Designing an antibody against a Panacea domain protein

The target is a bacterial antitoxin SocA-like Panacea domain-containing protein: MATVFDVADYILHQKGEMTAMKLQKLVYYSQAWGLVWDEAPLFDAKIEAWANGPVVPLLFQAHQGEYVVSREPRGDRNNLSDEQRETIDAVLAHYGDKAAAWLSDLTHREDPWRDARHGLADGERGNREITHASMAEFYGNL

The starting antibody Fv, numbered sequentially along each chain, is: VH: EVQLQQSGAELVKPGASVKLSCTASGFTVTYQTMHWVKQRPEQGLEWIGRILAFLGLLKYDPKFQGKATITADTSSNTAYLQLSSLTSEDTAVYYCARIASKNYWGQGTTLTVSS VL: DIVLTQSQKFMSTSVGDRVSVTCKASQNVGNYFAWYQQKPGQSPKALIYSASTRYSGVPDRFTGSGSGTDFTLTISNVQSEDLAEYFCQQFHSSTLTFGGGTKLEIK

Modelled complex:
Amino acid sequence: MATVFDVADYILHQKGEMTAMKLQKLVYYSQAWGLVWDEAPLFDAKIEAWANGPVVPLLFQAHQGEYVVSREPRGDRNNLSDEQRETIDAVLAHYGDKAAAWLSDLTHREDPWRDARHGLADGERGNREITHASMAEFYGNL
Amino acid sequence: EVQLQQSGAELVKPGASVKLSCTASGFTVTYQTMHWVKQRPEQGLEWIGRILAFLGLLKYDPKFQGKATITADTSSNTAYLQLSSLTSEDTAVYYCARIASKNYWGQGTTLTVSS
Amino acid sequence: DIVLTQSQKFMSTSVGDRVSVTCKASQNVGNYFAWYQQKPGQSPKALIYSASTRYSGVPDRFTGSGSGTDFTLTISNVQSEDLAEYFCQQFHSSTLTFGGGTKLEIK
Repeated sequence: MATVFDVADYILHQKGEMTAMKLQKLVYYSQAWGLVWDEAPLFDAKIEAWANGPVVPLLFQAHQGEYVVSREPRGDRNNLSDEQRETIDAVLAHYGDKAAAWLSDLTHREDPWRDARHGLADGERGNREITHASMAEFYGNL
Repeated sequence: EVQLQQSGAELVKPGASVKLSCTASGFTVTYQTMHWVKQRPEQGLEWIGRILAFLGLLKYDPKFQGKATITADTSSNTAYLQLSSLTSEDTAVYYCARIASKNYWGQGTTLTVSS
Repeated sequence: DIVLTQSQKFMSTSVGDRVSVTCKASQNVGNYFAWYQQKPGQSPKALIYSASTRYSGVPDRFTGSGSGTDFTLTISNVQSEDLAEYFCQQFHSSTLTFGGGTKLEIK
């Protein structure tokens, strides 16, 4: 099983430097569409529904104090299969040129984040998990 | 309700090409992984490949590389399987299928390749 | 390529019996594994996914078990309508493969 750091390393290799927030969203959509196309998660790290969109807390903790990231030495993109890299490349082709705020706003309109925010006010802190099941159900039935 | 409606039976000569269709209702083909499967009476089920049109993703079983071309048309909500350089080995029933939490198969299209 | 082997091509049973259809994978597929039923003249129908989870509407008498390389579909209290061919399928690799099938005959 690849780690979220392997995925982040690959994304940064393909797209170069970006904000930590943008990287979080591209990691999220890579997992989402990997569940649809590969029918398996790319990584096991938990995704949570934070106020500004889906976040992998493990990756967030690794990037604390950094607004922009250019490399992810905790991962090795060579741990990804050719299939996993192909899936991520397709996600990057579709989402990779969008601004971090645009991607964040998109996630706020989609059921996986919204359902994990049930009962919370806009902007209220929350950390409920966005499950593989909820992602697969939503993105696999668009 | 979800339905996959496949095109009718085909009788074609060796060496020709054919394009089989699979039209969806009740969901949008573009955002789904659509599969094609070949079945011959004594050979069972053989997976041909899959497409996810939204992301431009395609995968084929190596045995069908160069034989099969899978496409999708968003405007007609239809997936296609094109088979080229037909031989008697291509005589089979071909299914389109959606394999996710909701498992749906088309009714199948019989292709006969005969002189 | 992950080869799935169903060693029994044909099985015969009676209404009310318990029968087990087996499938062996050439390598570890975890639980990325499914079972299909195909009745004569019909399209395949999925019975089991993730090795042991029944699809909605599948009777409780169909049970999937196993993981890794050895998988079993058990049909308890066999009914006349269970006359079909049963296929195993793996989706661990990007290239999906099916087993060769087991035809179940009801006496």

All structures and outcomes here are computer predictions, not laboratory measurements.

1. What happens when the starting design receives heavy-chain p.Gln32Lys in CDR-H1, with p.Leu57Tyr and p.Leu58Tyr in CDR-H2? Predicted binding is far weaker. Originally, Gln32 hydrogen-bonds to the backbone of target Gly140, Leu57 rests against target Trp37 and Ala90, and Leu58 only grazes Trp37. The mutant cannot be placed reliably, so the responsible replacement is unknown.

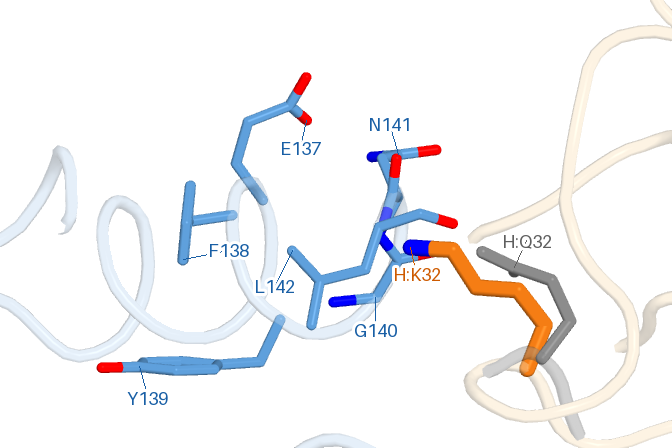
Heavy-chain p.Gln32Lys near target Gly140, overlaid on the earlier pose, with the old side chain gray, the new orange and target residues blue. In every panel, a dashed line is a polar contact in that particular model; only those that persist from model to model count as bonds in the text.

2. How do heavy-chain p.Leu55Phe and p.Ser101Gly fare with light-chain p.Ser94Leu? The mutant scores far below the starting design. Leu55 ordinarily lies against target Trp33, Ala90 and His94, Ser94 forms a backbone hydrogen bond with target Glu83, and Ser101 has no lasting contact. Phenylalanine might crowd the leucine's site, but no dependable pose emerges to test this.

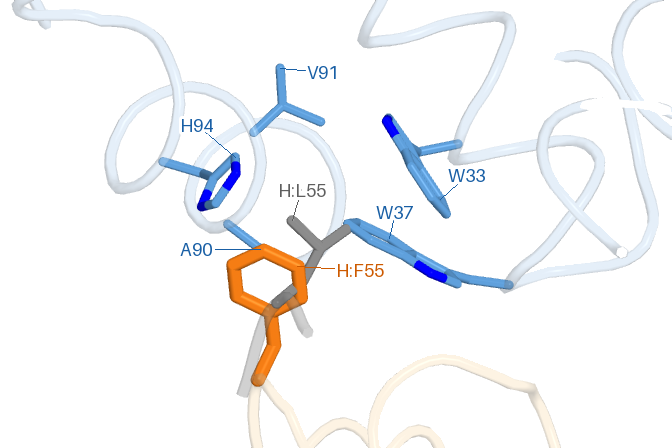
Heavy-chain p.Leu55Phe beside target Trp33, Ala90 and His94.

3. What follows from heavy-chain p.Arg50Leu and p.Leu55Trp with light-chain p.Phe91Ser? The set is predicted to be strongly deleterious. Leucine cannot reproduce Arg50's side-chain hydrogen bond to the target Trp37 backbone, serine lacks the ring that meets target Glu39, and tryptophan adds bulk at 55. Any of these could matter, as the mutant's placement is uncertain.

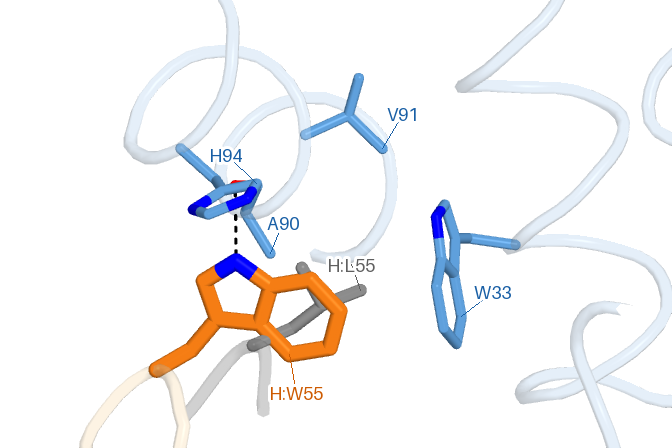
Heavy-chain p.Leu55Trp beside target Trp33, Ala90 and His94.

4. What is the effect of heavy-chain p.His35Arg and p.Arg50Met with light-chain p.Ser94Lys? They are predicted to be neutral and are not kept. Arg35 forms a salt bridge with target Glu39, which histidine only brushed, and heavy-chain Ser101 gains a hydrogen bond to target Asn141. Met50 and Lys94 still touch target Trp37 and Glu83, respectively, but lose their predecessors' hydrogen bonds, and heavy-chain Thr33 loses its bond to target Val36. Gains and losses may cancel.

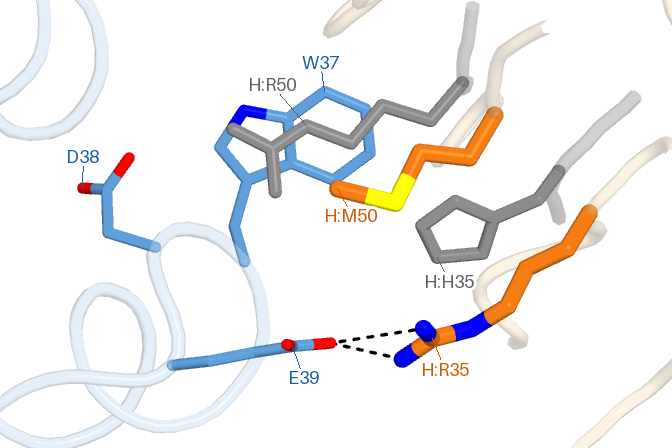
Heavy-chain p.Arg50Met and p.His35Arg near target Trp37, Asp38 and Glu39.

5. What does heavy-chain p.Lys59Thr, in CDR-H2, do alone? It comes out far behind in the prediction. Lysine lies against target Trp37, whereas the shorter threonine scarcely reaches it. Lysine's length probably matters, and perhaps its positive charge near target Glu83.

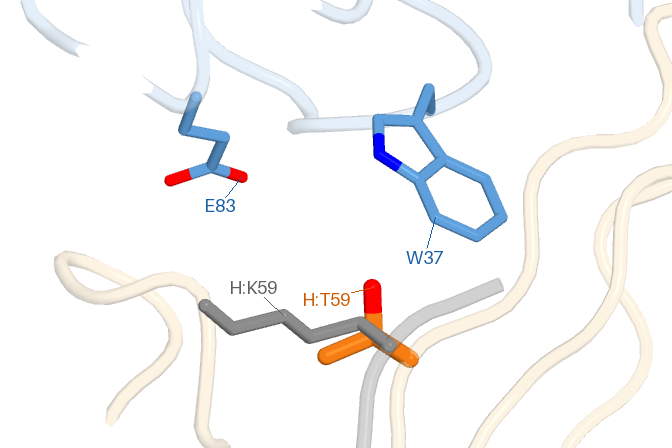
Heavy-chain p.Lys59Thr with target Trp37 and Glu83.

6. How does a mutant combining heavy-chain p.Leu58Lys and p.Ile99Arg with light-chain p.Phe91Trp compare? Predicted binding is stronger, and it becomes the best design so far. In CDR-H3, Arg99 turns isoleucine's faint contact with target Glu39 into a salt bridge. In CDR-L3, Trp91 keeps phenylalanine's contact with Glu39 and, having a ring NH, also hydrogen-bonds to its backbone. Lys58 stays peripheral. Better pairing with this acidic loop residue plausibly explains the gain, though no replacement is tested alone.

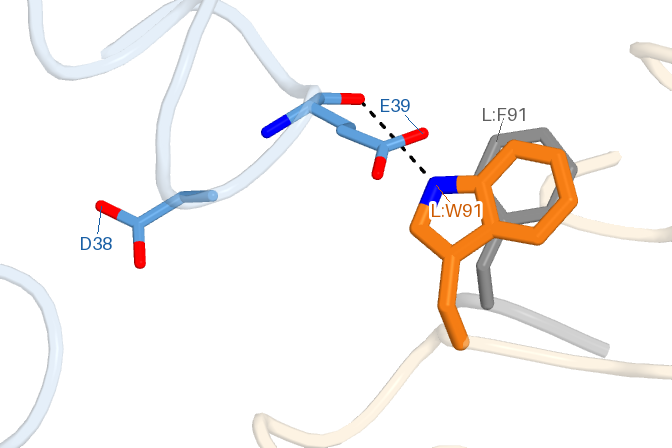
Light-chain p.Phe91Trp beside target Asp38 and Glu39.

7. What comes of heavy-chain p.Tyr31Trp in CDR-H1? It is predicted to be very harmful. Tryptophan retains tyrosine's contact with target Leu142 and also reaches target Trp33, so the contacts do not explain the loss. Touching more of the target need not mean fitting it better.

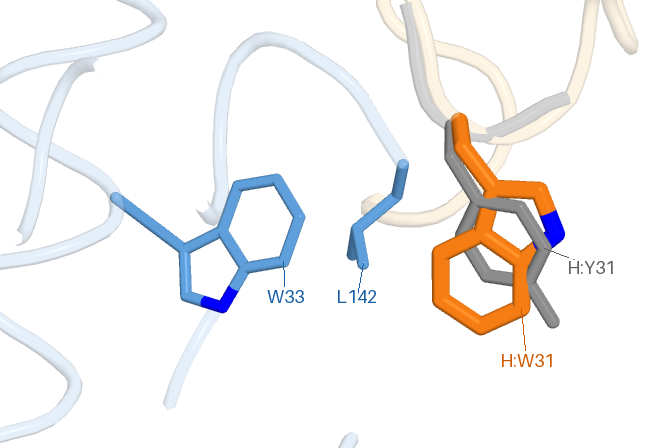
Heavy-chain p.Tyr31Trp with target Trp33 and Leu142.

8. And what of heavy-chain p.Thr33Val, in the same loop? It scores above the best design so far and is carried forward. Threonine leans on target Trp37, while valine meets both Trp37 and Val36. Exchanging a hydroxyl for a methyl preserves the branched shape and probably suits this nonpolar stretch of helix.

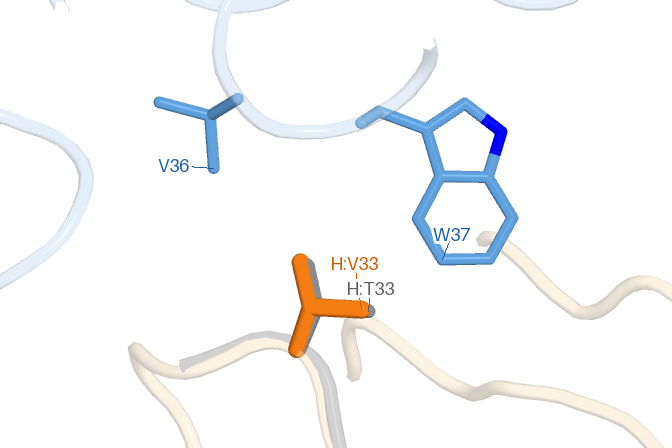
Heavy-chain p.Thr33Val beside target Val36 and Trp37.

9. Where do heavy-chain p.Leu52Asn and p.Phe54Leu with light-chain p.Tyr32Ser leave the design? They put it far behind in the prediction. Asn52 keeps leucine's contact with target Trp37 but loses Trp33, and Ser32 gives up tyrosine's contact with target Ala40. Leu54 still meets target Trp33 and His94. Although light-chain Trp91 gains a hydrogen bond to target Glu39, heavy-chain Gln32, Val33 and Arg50 lose interactions with target Gly140, Val36 and Asp38, respectively. Reduced nonpolar coverage may loosen the whole interface.

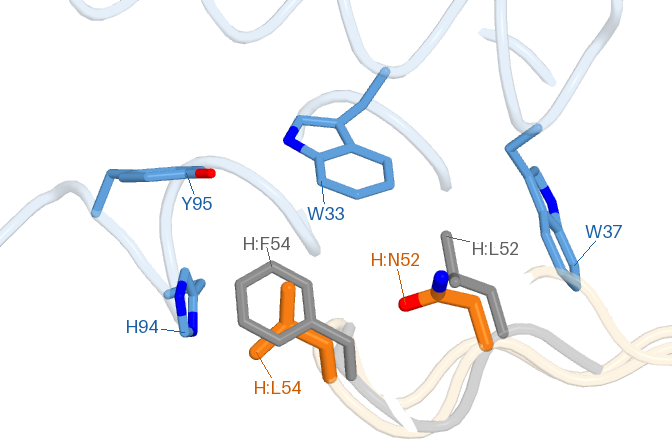
Heavy-chain p.Phe54Leu and p.Leu52Asn near target Trp33, Trp37 and His94.

10. What results from heavy-chain p.Leu52Phe and p.Leu57Ile with light-chain p.Tyr32Gly? Predicted binding is much weaker. Beforehand, Leu52 contacts target Trp33 and Trp37, Leu57 contacts target Trp37, Glu86 and Ala90, and Tyr32 covers target Ala40. The mutant has no trustworthy pose, so either reshaping the leucines or removing the tyrosine ring could be responsible.

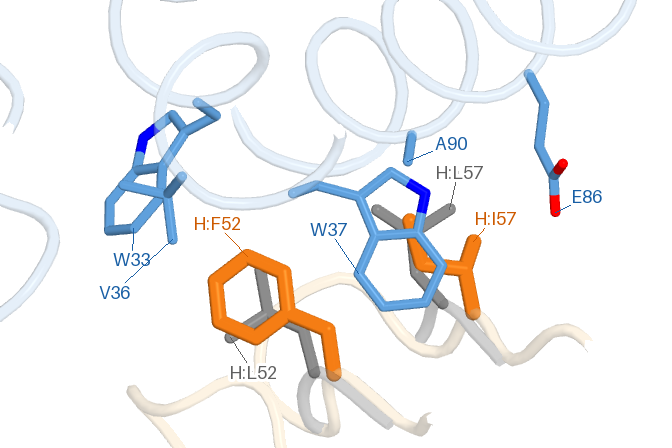
Heavy-chain p.Leu57Ile and p.Leu52Phe near target Trp33, Trp37 and Ala90.

11. How do heavy-chain p.Leu52Val, p.Phe54Leu and p.Leu55Ile perform together in CDR-H2? They are predicted to be highly deleterious. All three positions lose target Trp33, and Ile55 also loses target His94. The antibody shifts, forming new hydrogen bonds to target Trp37 and Gly140 but losing other contacts, including heavy-chain Val33 with target Val36. Since every replacement is hydrophobic, shape and reach appear to matter too.

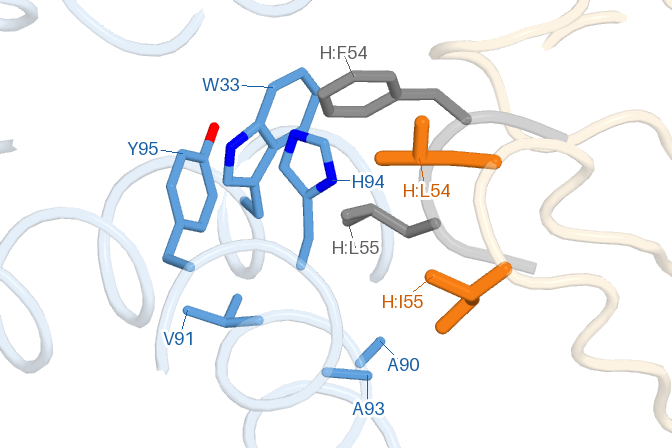
Heavy-chain p.Leu55Ile and p.Phe54Leu near target Trp33, Ala90 and His94.

12. What do heavy-chain p.Ile51Phe and p.Lys58Ile do with light-chain p.Ser94Ile? The mutant scores about level with the best design so far and is set aside. Positions 51 and 58 still only skim the target, which may explain their tolerance, and Ile94 touches target Glu83 as serine did. Heavy-chain Phe54 gains contact with target Tyr95, while heavy-chain Lys59 switches its salt bridge from target Glu83 to Glu86.

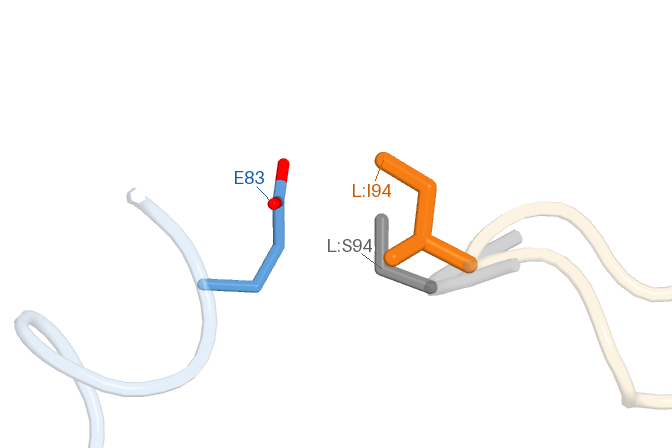
Light-chain p.Ser94Ile beside target Glu83.

13. What about light-chain p.Ser94Ala alone, in CDR-L3? It is predicted to be harmless but brings no gain, so serine stays. Alanine preserves the contact with target Glu83, although heavy-chain Arg50 loses its salt bridge to target Asp38. Neither that bridge nor the serine hydroxyl seems essential here.

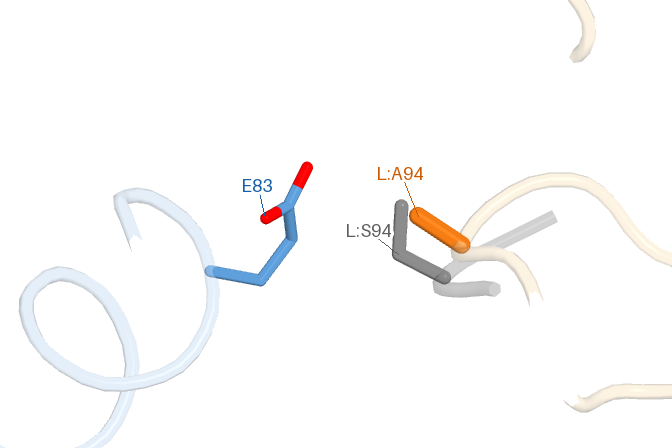
Light-chain p.Ser94Ala beside target Glu83.

14. How does the design respond to heavy-chain p.Phe54Tyr and p.Leu57Tyr with light-chain p.Ser94Gly? It scores far below the best design so far. The mutant adds a hydroxyl to the ring facing target Trp33 and His94, enlarges the residue against target Trp37 and Ala90, and removes the side chain beside target Glu83. Its pose is unresolved. Both mutants containing Tyr57 fare badly, which suggests crowding without proving it.

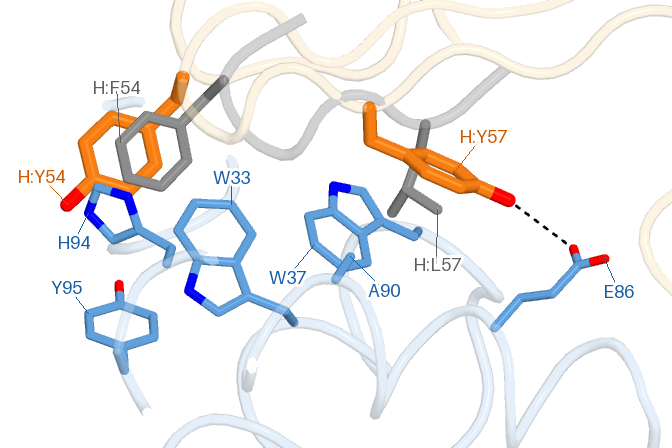
Heavy-chain p.Leu57Tyr and p.Phe54Tyr near target Trp33, Trp37, Ala90 and His94.

15. What does light-chain p.His92Gly, in CDR-L3, change? Predicted binding is essentially unchanged, and the replacement is not adopted. Neither residue makes a persistent target contact, so this side chain probably contributes little.

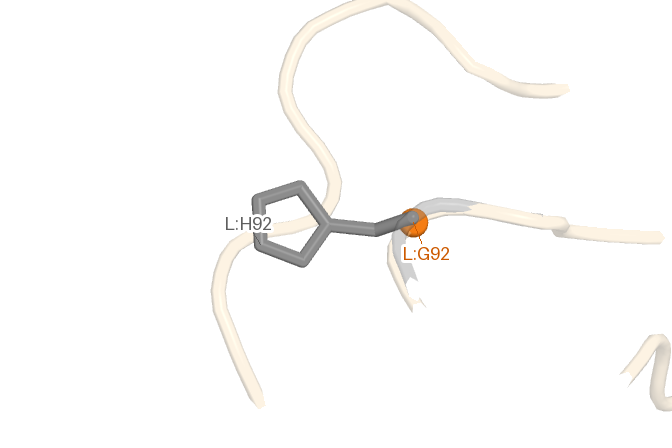
Light-chain p.His92Gly, with no target residue near enough to draw.

16. What happens with heavy-chain p.Thr28Asn and light-chain p.Phe33Leu and p.Leu96Phe? The mutant comes out ahead in the prediction, and all three replacements are kept. None of the old residues consistently meets the target. Now Asn28 brushes target Leu142, Phe96 brushes target Glu39, and Leu33 remains out of contact. Light-chain Ser94 gains a hydrogen bond to target Asp38, while heavy-chain Arg50 loses its bridge to Asp38 and heavy-chain Lys59 leaves target Trp37. These contacts do not clearly explain the gain, which may reflect subtle loop repositioning.

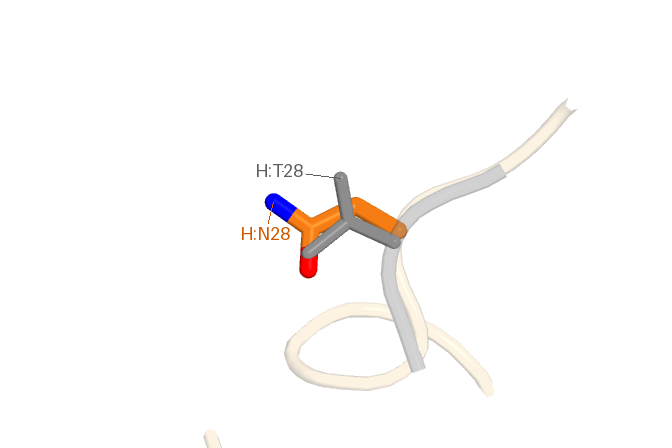
Heavy-chain p.Thr28Asn, with no target residue near enough to draw.

17. How do heavy-chain p.Tyr31Gly and p.Ser101Ala fare with light-chain p.Phe96Leu? Predicted binding is weaker. Gly31 only skirts target Leu142, where tyrosine sat firmly, and Ala101 lacks the hydroxyl that now hydrogen-bonds to target Glu137 and Asn141. Leu96 withdraws from target Glu39, and heavy-chain Gln32 loses a hydrogen bond to the Leu142 backbone. A looser hold on the target's C-terminal end is a likely cause, though the effects cannot be separated.

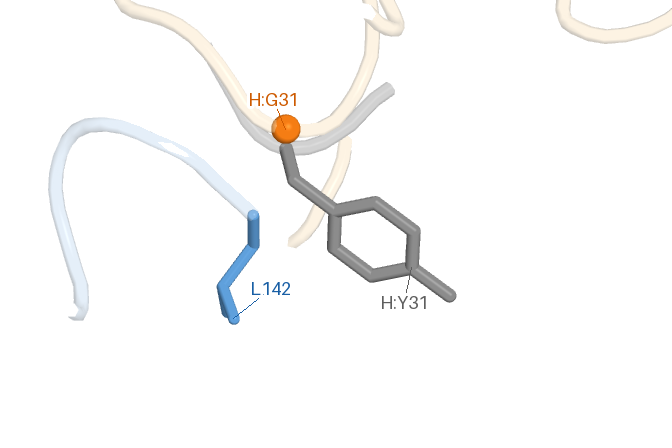
Heavy-chain p.Tyr31Gly beside target Leu142.

The best design overall is mutant 16, with far stronger predicted binding than the start. It carries heavy-chain p.Thr28Asn, p.Thr33Val, p.Leu58Lys and p.Ile99Arg, and light-chain p.Phe33Leu, p.Phe91Trp and p.Leu96Phe: VH: EVQLQQSGAELVKPGASVKLSCTASGFNVTYQVMHWVKQRPEQGLEWIGRILAFLGLKKYDPKFQGKATITADTSSNTAYLQLSSLTSEDTAVYYCARRASKNYWGQGTTLTVSS VL: DIVLTQSQKFMSTSVGDRVSVTCKASQNVGNYLAWYQQKPGQSPKALIYSASTRYSGVPDRFTGSGSGTDFTLTISNVQSEDLAEYFCQQWHSSTFTFGGGTKLEIK

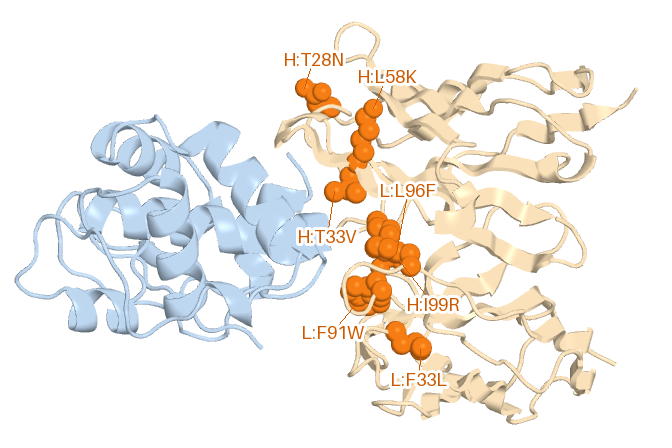
The final complex, with the target pale blue, the binder pale orange and side chains differing from the start as orange spheres.

The predictions favor closely fitted nonpolar side chains against the target's helical Trp33, Val36, Trp37, Ala90 and His94, supplied by heavy-chain Val33, Leu52, Phe54, Leu55 and Leu57. For the target's acidic surface, they favor long, positive side chains, heavy-chain Lys59 near Glu83 and Arg99 at Glu39, with light-chain Trp91 bonding to the Glu39 backbone. Heavy-chain Tyr31 and light-chain Tyr32 cover target Leu142 and Ala40, while polar heavy-chain Gln32, Arg98 and Ser101 hydrogen-bond to the target's C-terminal end.

Heavy-chain 51 and 58 and light-chain 92 and 94 appear tolerant. The predictions argue against threonine at heavy-chain 59 and tryptophan at heavy-chain 31. They also discourage resizing or reshaping the hydrophobic CDR-H2 cluster, although that evidence comes only from combined replacements.